Side-chain replacements in a minibinder for a VapC family toxin

The target is a type II toxin-antitoxin system VapC family toxin from an unclassified Cyanobium.

Target sequence: MALAYIDSCVVIYALEDDPRFGKAARAALAELRQQGLQPVISALVRLECLVQPLALGHSERLHRYHGFLQLFESVRIQDSTFELATELRAQHRLRTPDALHLATALGHNCQALVTNDGRLKKASGSLEIRALAPSD

Starting minibinder sequence: QKLSKEERAKIFNEKFDKALDELVEKALKASGNPEELKKLREEMFELFDDFKAEFYEAYNLPQ

Modelled complex:
């Protein structure tokens, strides 16, 4: 079973149909299925998606995110994930969330990581970084 | 019916968004039920496959 890790921004863009990245995010999710890749998220993705609707009291948006996030399989973040993220952050000057996303994808042997940030390619090893292109 | 490219795209996007919202509501009702969530995830994949097929027809038609 081949996995593709979905970054928080991709989930957000797909659900909210972002003017610049929404179509690209939805198309990227469609292409994963056609390539036999199972999209996966993590608790960090859930955290990043839920923080703003919760902080702003946006009950309807919060409801939508809770439901939409359940439509993705979830992989665990473990102590070893943090150990790898520490190394990645030290070697590549990544912010902690980026290092954790990348370490989670690497630790679960994902074939791809879907994101809007192509800069992760420097740290990716054999993991394919699929950066979204803005739609116009 | 003779719709412009932009009108067809709008109708498609509204249909997709409605179908996605219906899946979201089903997923919330299925919380704690792994077998039902598995079925709904397959429905999501089918929805995204339909999106890509319709997207190429709606957005990649001659300009």
């Amino acid at each position: 079973m081949a996995l593709a890790y979905i970054d928080s921004c991709v989930v957000i863009y797909a659900l909210e149909d972002d003017p610049r990245f929404g179509k690209a995010a939805r198309a990227a999710l469609a292409e994963l299925r056609q390539q036999g890749l199972q999209p996966v998220i993590s608790a960090l993705v859930r955290l990043e998606c839920l923080v703003q609707p919760l902080a702003l009291g946006h009950s309807e948006r919060l409801h939508r995110y809770h439901g939409f996030l359940q439509l993705f399989e979830s992989v665990r973040i473990q102590d070893s994930t943090f150990e790898l993220a520490t190394e990645l952050r030290a070697q590549h000057r990544l912010r902690t969330p980026d290092a954790l996303h990348l370490a989670t994808a690497l630790g679960h042997n994902c074939q791809a990581l879907v994101t809007n940030d192509g800069r992760l390619k420097k740290a990716s090893g054999s993991l394919e970084i699929r950066a979204l292109a803005p739609s116009d | 019916q003779k719709l412009s490219k932009e009108e067809r795209a709008k109708i498609f996007n509204e249909k997709f968004d409605k179908a996605l919202d219906e899946l979201v509501e089903k997923a919330l009702k299925a919380s704690g039920n792994p077998e039902e969530l598995k079925k709904l995830r397959e429905e999501m994949f089918e929805l995204f496959d339909d999106f890509k097929a319709e997207f190429y027809e709606a957005y990649n038609l001659p300009q």

All structures and binding effects described here are model predictions, not experimental findings.

What does R41P do in the binder's second helix? The calculation strongly disfavors it. Binder Arg41 lies against target Leu71, hydrogen-bonds to the backbone of Gln70 and forms a salt bridge with Glu73. With proline, no reliable bound structure emerges. Proline cannot supply those polar contacts and also tends to disrupt helices, so either effect could be responsible. The starting design remains the incumbent, the best so far.

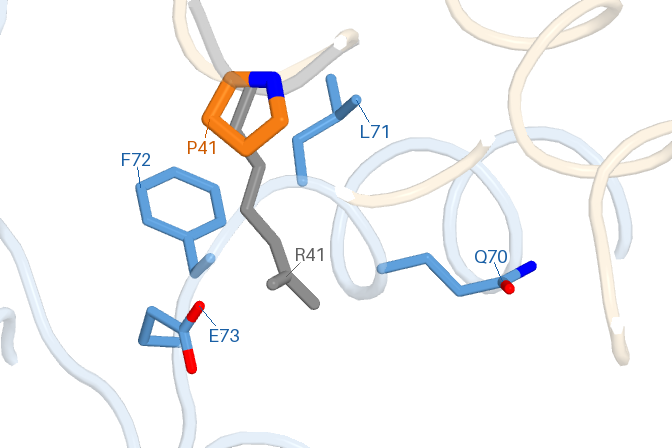
R41P beside target Gln70, Leu71, Phe72 and Glu73, with the old side chain gray, the new one orange and target residues blue. In every panel, a dashed line is a polar contact in that particular model; the description keeps to bonds found in a majority of the models.

How about D21E/F48W, one replacement in each of the first two helices? The calculation has no real preference, and the incumbent stays. Binder Glu21 preserves the aspartate's salt bridge to target Arg64. Binder Trp48 covers target Leu29 and Ala30 as phenylalanine does, but trades Phe68 for Arg26. Keeping the charge at one site and an aromatic ring at the other seems to be tolerated.

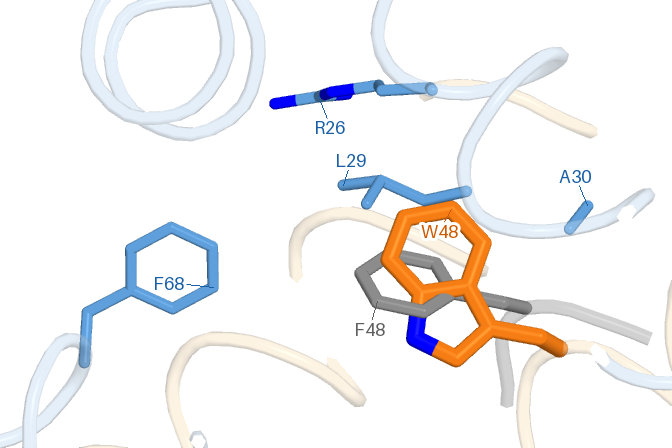
F48W with target Arg26, Leu29, Ala30 and Phe68.

What happens with A27G/L28M, neighbors in the first helix? This pair is disfavored and is dropped. Binder Met28 meets the same target residues as leucine: His63, His66 and Gly67. Binder Ala27 fits against target Gly67 and Leu71 and makes a backbone hydrogen bond to Gln70, whereas glycine only grazes them. Losing a snug methyl group and loosening the helix is a plausible cause, though the replacements are not separated.

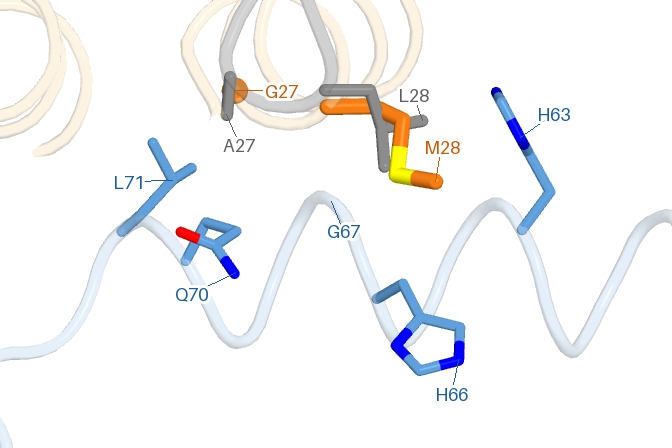
A27G/L28M with target His63, His66, Gly67, Gln70 and Leu71.

Where does R41K/D49A, in the second helix, leave the design? It is strongly disfavored, with no dependable pose, and is discarded. Lysine keeps the positive charge of binder Arg41 but lacks the broad guanidinium group suited to engaging both target Gln70 and Glu73. Alanine cannot make the salt bridge from binder Asp49 to target Arg33. Either loss may matter.

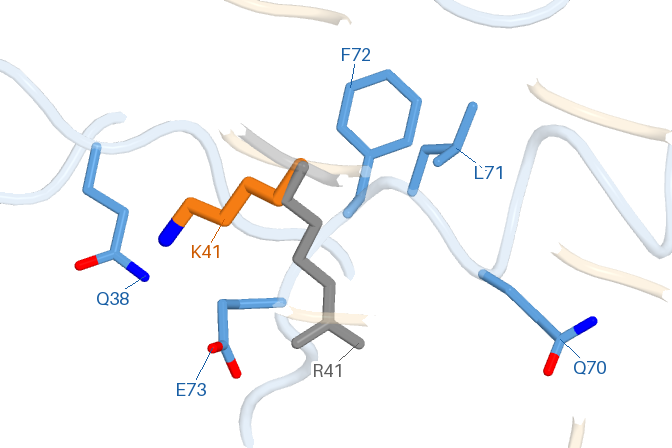
R41K, laid onto the earlier design's pose, near target Gln70, Leu71, Phe72 and Glu73.

What does the calculation make of L28S/R41Y? It disfavors the pair heavily and cannot place the binder with confidence, so the incumbent stands. Serine at binder position 28 offers less surface than leucine to target His63, His66 and Gly67, while tyrosine at 41 has no positive charge for Glu73. The recurring loss of the arginine makes it the likelier cause.

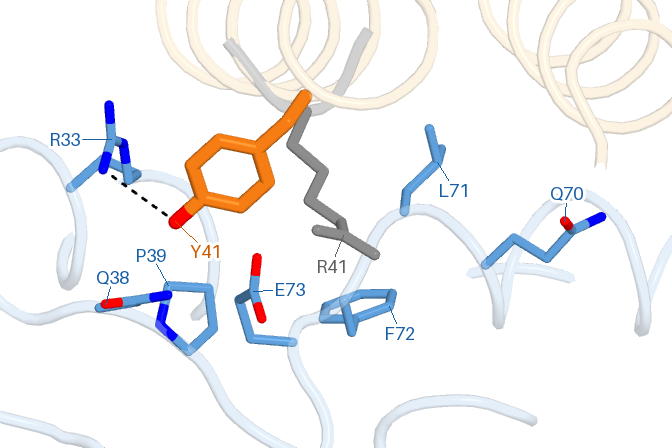
R41Y near target Arg33, Pro39, Gln70, Leu71 and Glu73.

And R41L/F48E, both in the second helix? This step is also strongly disfavored, yields no trustworthy complex and is set aside. Leucine removes the polar end of binder Arg41, and glutamate puts a charge where binder Phe48 meets the nonpolar target residues Leu29, Ala30 and Phe68. Both look like poor chemical matches, and their effects cannot be told apart.

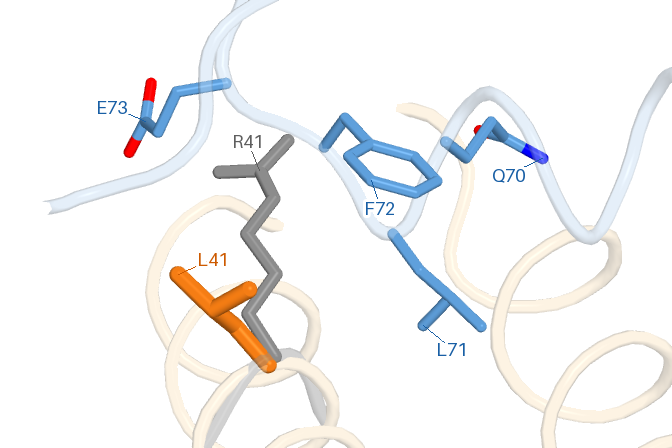
R41L, laid onto the earlier design's pose, near target Gln70, Leu71, Phe72 and Glu73.

What comes of M44F, in the middle of the second helix? The calculation favors it, and it becomes the incumbent. Binder Met44 rests on target Leu71 and Phe72; phenylalanine keeps both and reaches Phe68 as well. A broad, rigid ring probably fills this hydrophobic patch better. Nearby, binder Leu37 gains contact with target Gln70, while binder Phe48 leaves Phe68 and binder Arg41 loses its salt bridge in this model.

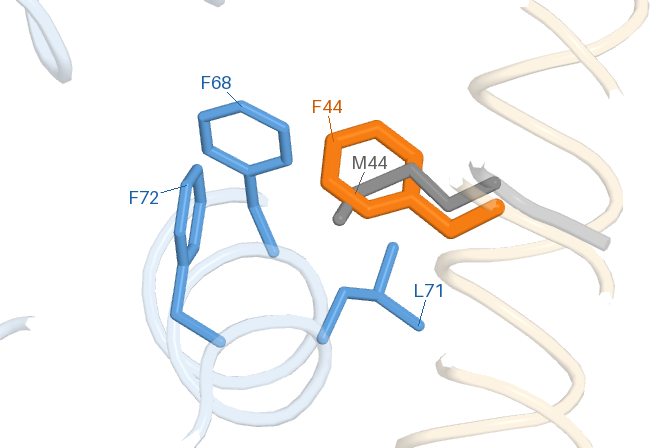
M44F with target Phe68, Leu71 and Phe72.

With Phe44 in place, how does E6K/F45M fare? It is favored, and both replacements are carried forward. Binder position 6, early in the first helix, has no lasting contact with the target as either residue. Binder Met45 lies against target Arg33 and Pro39, just as phenylalanine does. A flexible chain may fit there more easily, or the charge reversal may help indirectly, but the contacts do not explain the gain.

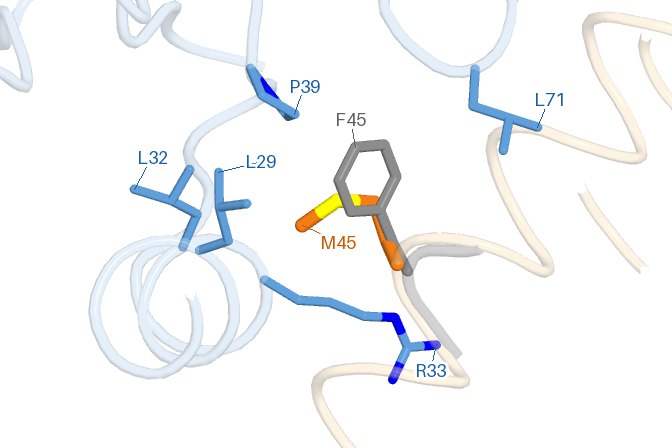
F45M among target Leu29, Leu32, Arg33, Pro39 and Leu71.

What about N13D, in the first helix? The calculation rates it about level with the incumbent, so it is not kept. Binder Asn13 only brushes target Lys23. Aspartate forms a salt bridge with that lysine but also sits near the like charge of target Asp17. Attraction and repulsion may roughly cancel.

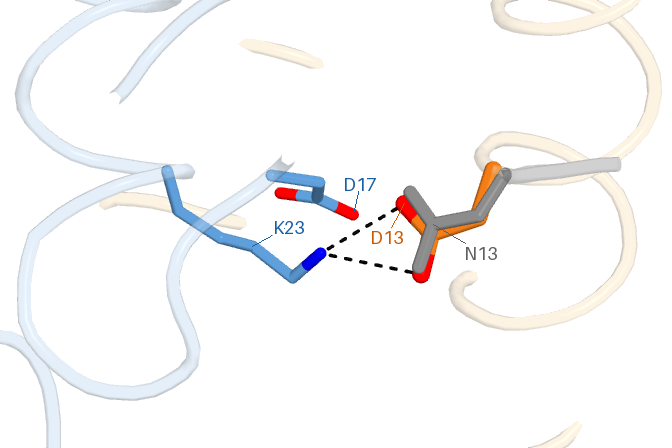
N13D with target Asp17 and Lys23.

What follows from L28A/K52G, in the first helix and the loop after the second? The pair is favored by the calculation and gives the new incumbent. Binder Ala28 keeps only His63 of the leucine's target partners. Glycine gives up binder Lys52's packing on target Ala30, salt bridge to Glu31 and hydrogen bond to Gln34. Meanwhile, binder Phe51 settles against target Arg26 and Ala27, and binder Asn13 against Lys23. Glycine may let the loop turn more comfortably, although neither replacement can be credited alone. Fewer contacts at the edited sites need not mean weaker predicted binding.

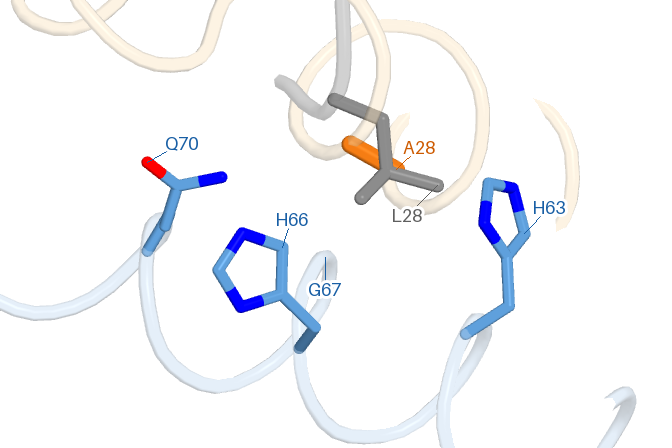
L28A near target His63, His66, Gly67 and Gln70.

How does Y59G, in the third helix, compare? It is disfavored, and the tyrosine stays. Binder Tyr59 leans on target Lys23, whose long carbon chain suits an aromatic neighbor, and glycine makes no lasting contact. The hydrogen bonds from binder Tyr56 to the backbone of target Ala27 and from binder Asn60 to target Asp136 also disappear. The ring seems to help seat this end of the binder.

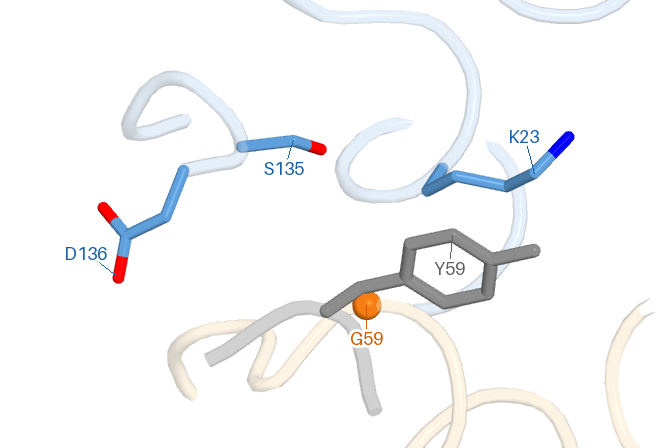
Y59G near target Lys23, Ser135 and Asp136.

What is the effect of F48L/Y59K, across the second and third helices? The calculation disfavors it, leaving the incumbent in place. In the incumbent, binder Phe48 spans target Arg26, Leu29, Ala30 and Arg33; leucine no longer reaches Arg26. Binder Lys59 makes a salt bridge with target Glu31 but abandons Lys23, as does binder Phe55. The new ion pair apparently does not make up for the lost aromatic packing.

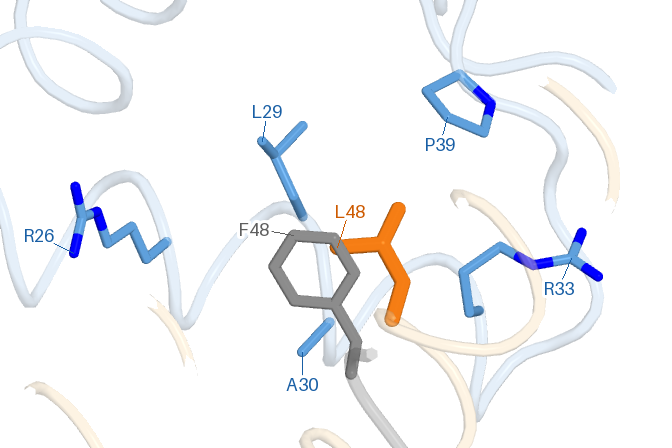
F48L with target Arg26, Leu29, Ala30, Arg33 and Pro39.

Where does D17V/Y56I, in the first and third helices, land? It is strongly disfavored and is not adopted. Valine relieves the like-charge approach between binder Asp17 and target Asp17, but forfeits the salt bridge to target Arg26. Binder Tyr56 rests on target Ala27 and hydrogen-bonds to its backbone, whereas isoleucine lies against Gln34 instead. Each replacement removes a polar contact that may help position the binder.

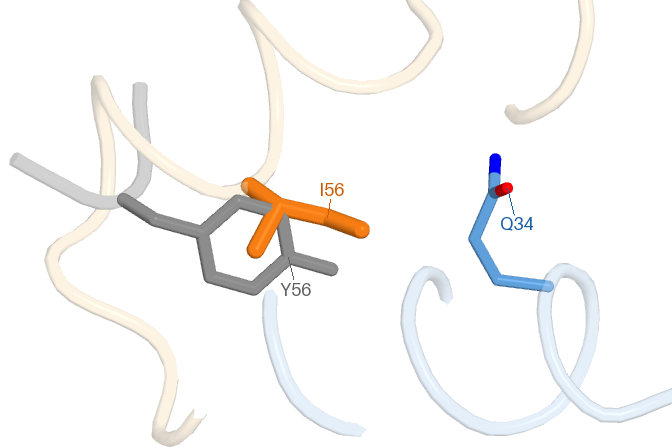
Y56I near target Gln34, with the old binder laid onto the new pose.

What if the pair is E46K/Y56I? The calculation disfavors this too, and the incumbent holds. Binder Glu46, in the second helix, hardly meets target Arg33, and lysine has no steady partner. Binder Ile56 lies on target Ala30, Glu31 and Gln34, again without the hydrogen bond to Ala27. The shared replacement points to a need for tyrosine, and the larger drop in the previous step hints that binder Asp17 matters as well.

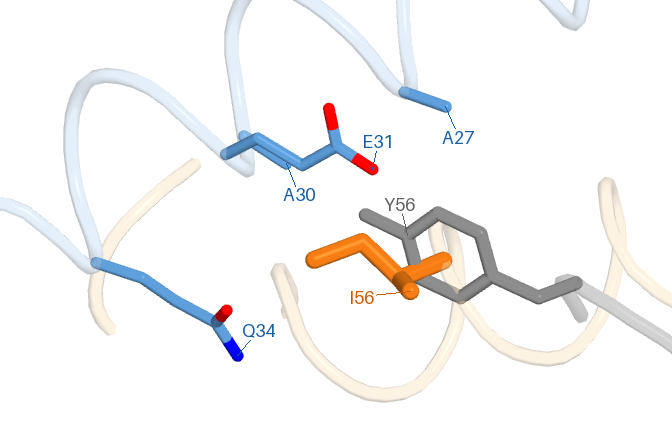
Y56I with target Ala27, Ala30, Glu31 and Gln34.

What does F48L do by itself? It is disfavored, so phenylalanine is retained. Binder Leu48 touches target Leu29 and Arg33 but misses Arg26 and Ala30. Binder Phe51 also loses its packing on target Ala27, and binder Tyr56 its hydrogen bond there. Hydrophobicity alone seems insufficient: the site appears to need the breadth of a ring, consistent with the earlier tolerance of tryptophan.

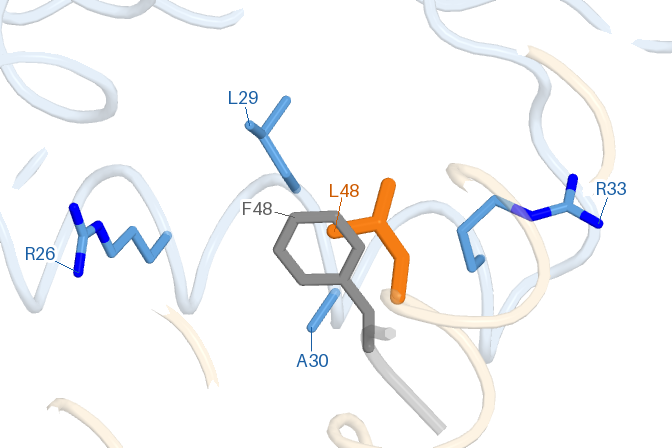
F48L with target Arg26, Leu29, Ala30 and Arg33.

How does K10D/N13D, on successive turns of the first helix, turn out? The calculation disfavors it, and it is left behind. Binder Asp13 again pairs with target Lys23 while approaching target Asp17. Position 10 has no steady target contact before or after. Since N13D alone was neutral in an earlier design, suspicion falls on K10D, perhaps through crowding of negative charge along the helix, but the contacts do not settle this.

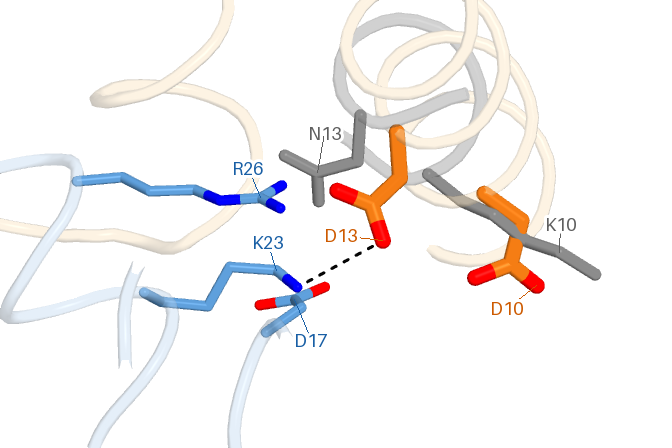
K10D/N13D near target Asp17, Lys23 and Arg26.

And N13D/S31R, which includes the loop after the first helix? It is neither favored nor disfavored, and the incumbent is unchanged. Binder Asp13 forms its salt bridge to target Lys23, this time without the close approach to target Asp17. Binder Arg31, like the serine it replaces, only skims target Gln70. Once more, the added salt bridge comes with no predicted gain.

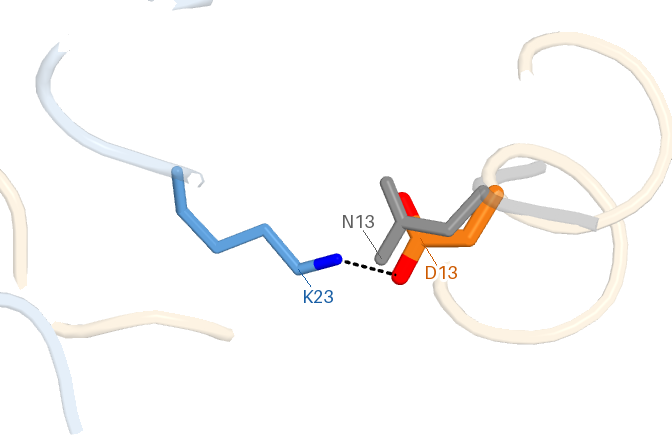
N13D with target Lys23.

What does L37M do near the start of the second helix? The calculation strongly disfavors it, and leucine stays. Both side chains lie against target Gln70, so the local contact does not explain the drop. Farther away, binder Phe48 and Phe51 lose target Arg26, and Phe51 also loses target Ala27. Branched leucine may help hold the binder's helices in the arrangement those rings need.

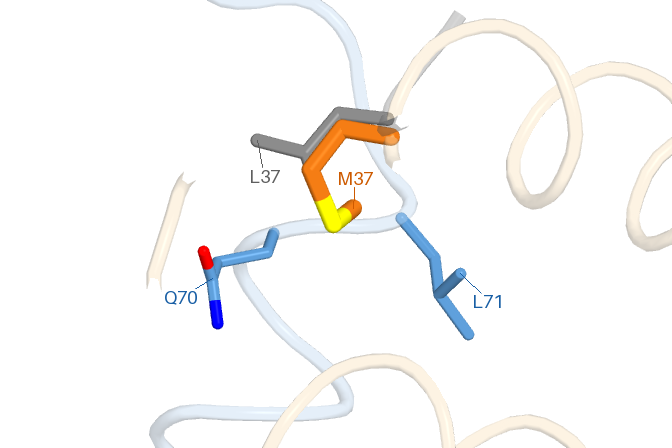
L37M with target Gln70 and Leu71.

The best design overall carries E6K/L28A/M44F/F45M/K52G. The calculation strongly favors it over the start and models its interface with confidence.

Final minibinder sequence: QKLSKKERAKIFNEKFDKALDELVEKAAKASGNPEELKKLREEFMELFDDFGAEFYEAYNLPQ

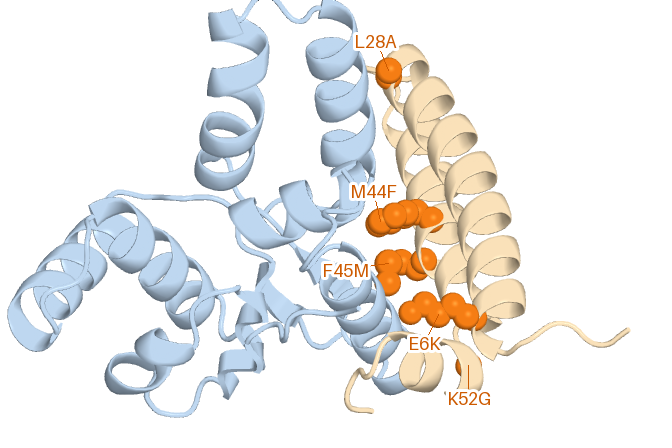
The whole final complex, with the target pale blue, the binder pale orange and the side chains that differ from the start shown as orange spheres.

What, then, does this target want from a binder? The predictions favor an aromatic core, with binder Phe44 on target Phe68, Leu71 and Phe72, and a broad ring at binder position 48 across target Arg26, Leu29, Ala30 and Arg33. They favor binder Arg41, which in the final model bonds to target Gln70 and Glu73; every variant lacking it loses a reliable pose, though only proline is tried alone. They also favor keeping binder Leu37 by target Gln70, Tyr56 at target Ala27, Tyr59 at target Lys23, and probably the binder's own Ala27 against target Gly67 and Leu71.

Acidic binder residues at 17, 21 and 49 meet target Arg26, Arg64 and Arg33 in the model, though none is tested alone. Binder Ala28 with Gly52, and Met45 with Lys6, are favored as pairs. The predictions weigh against trimming the aromatic side chains at binder positions 48, 56 and 59, swapping Leu37 for methionine, and accumulating negative charge around positions 10 and 13. They give no reason to trade close packing for an extra salt bridge.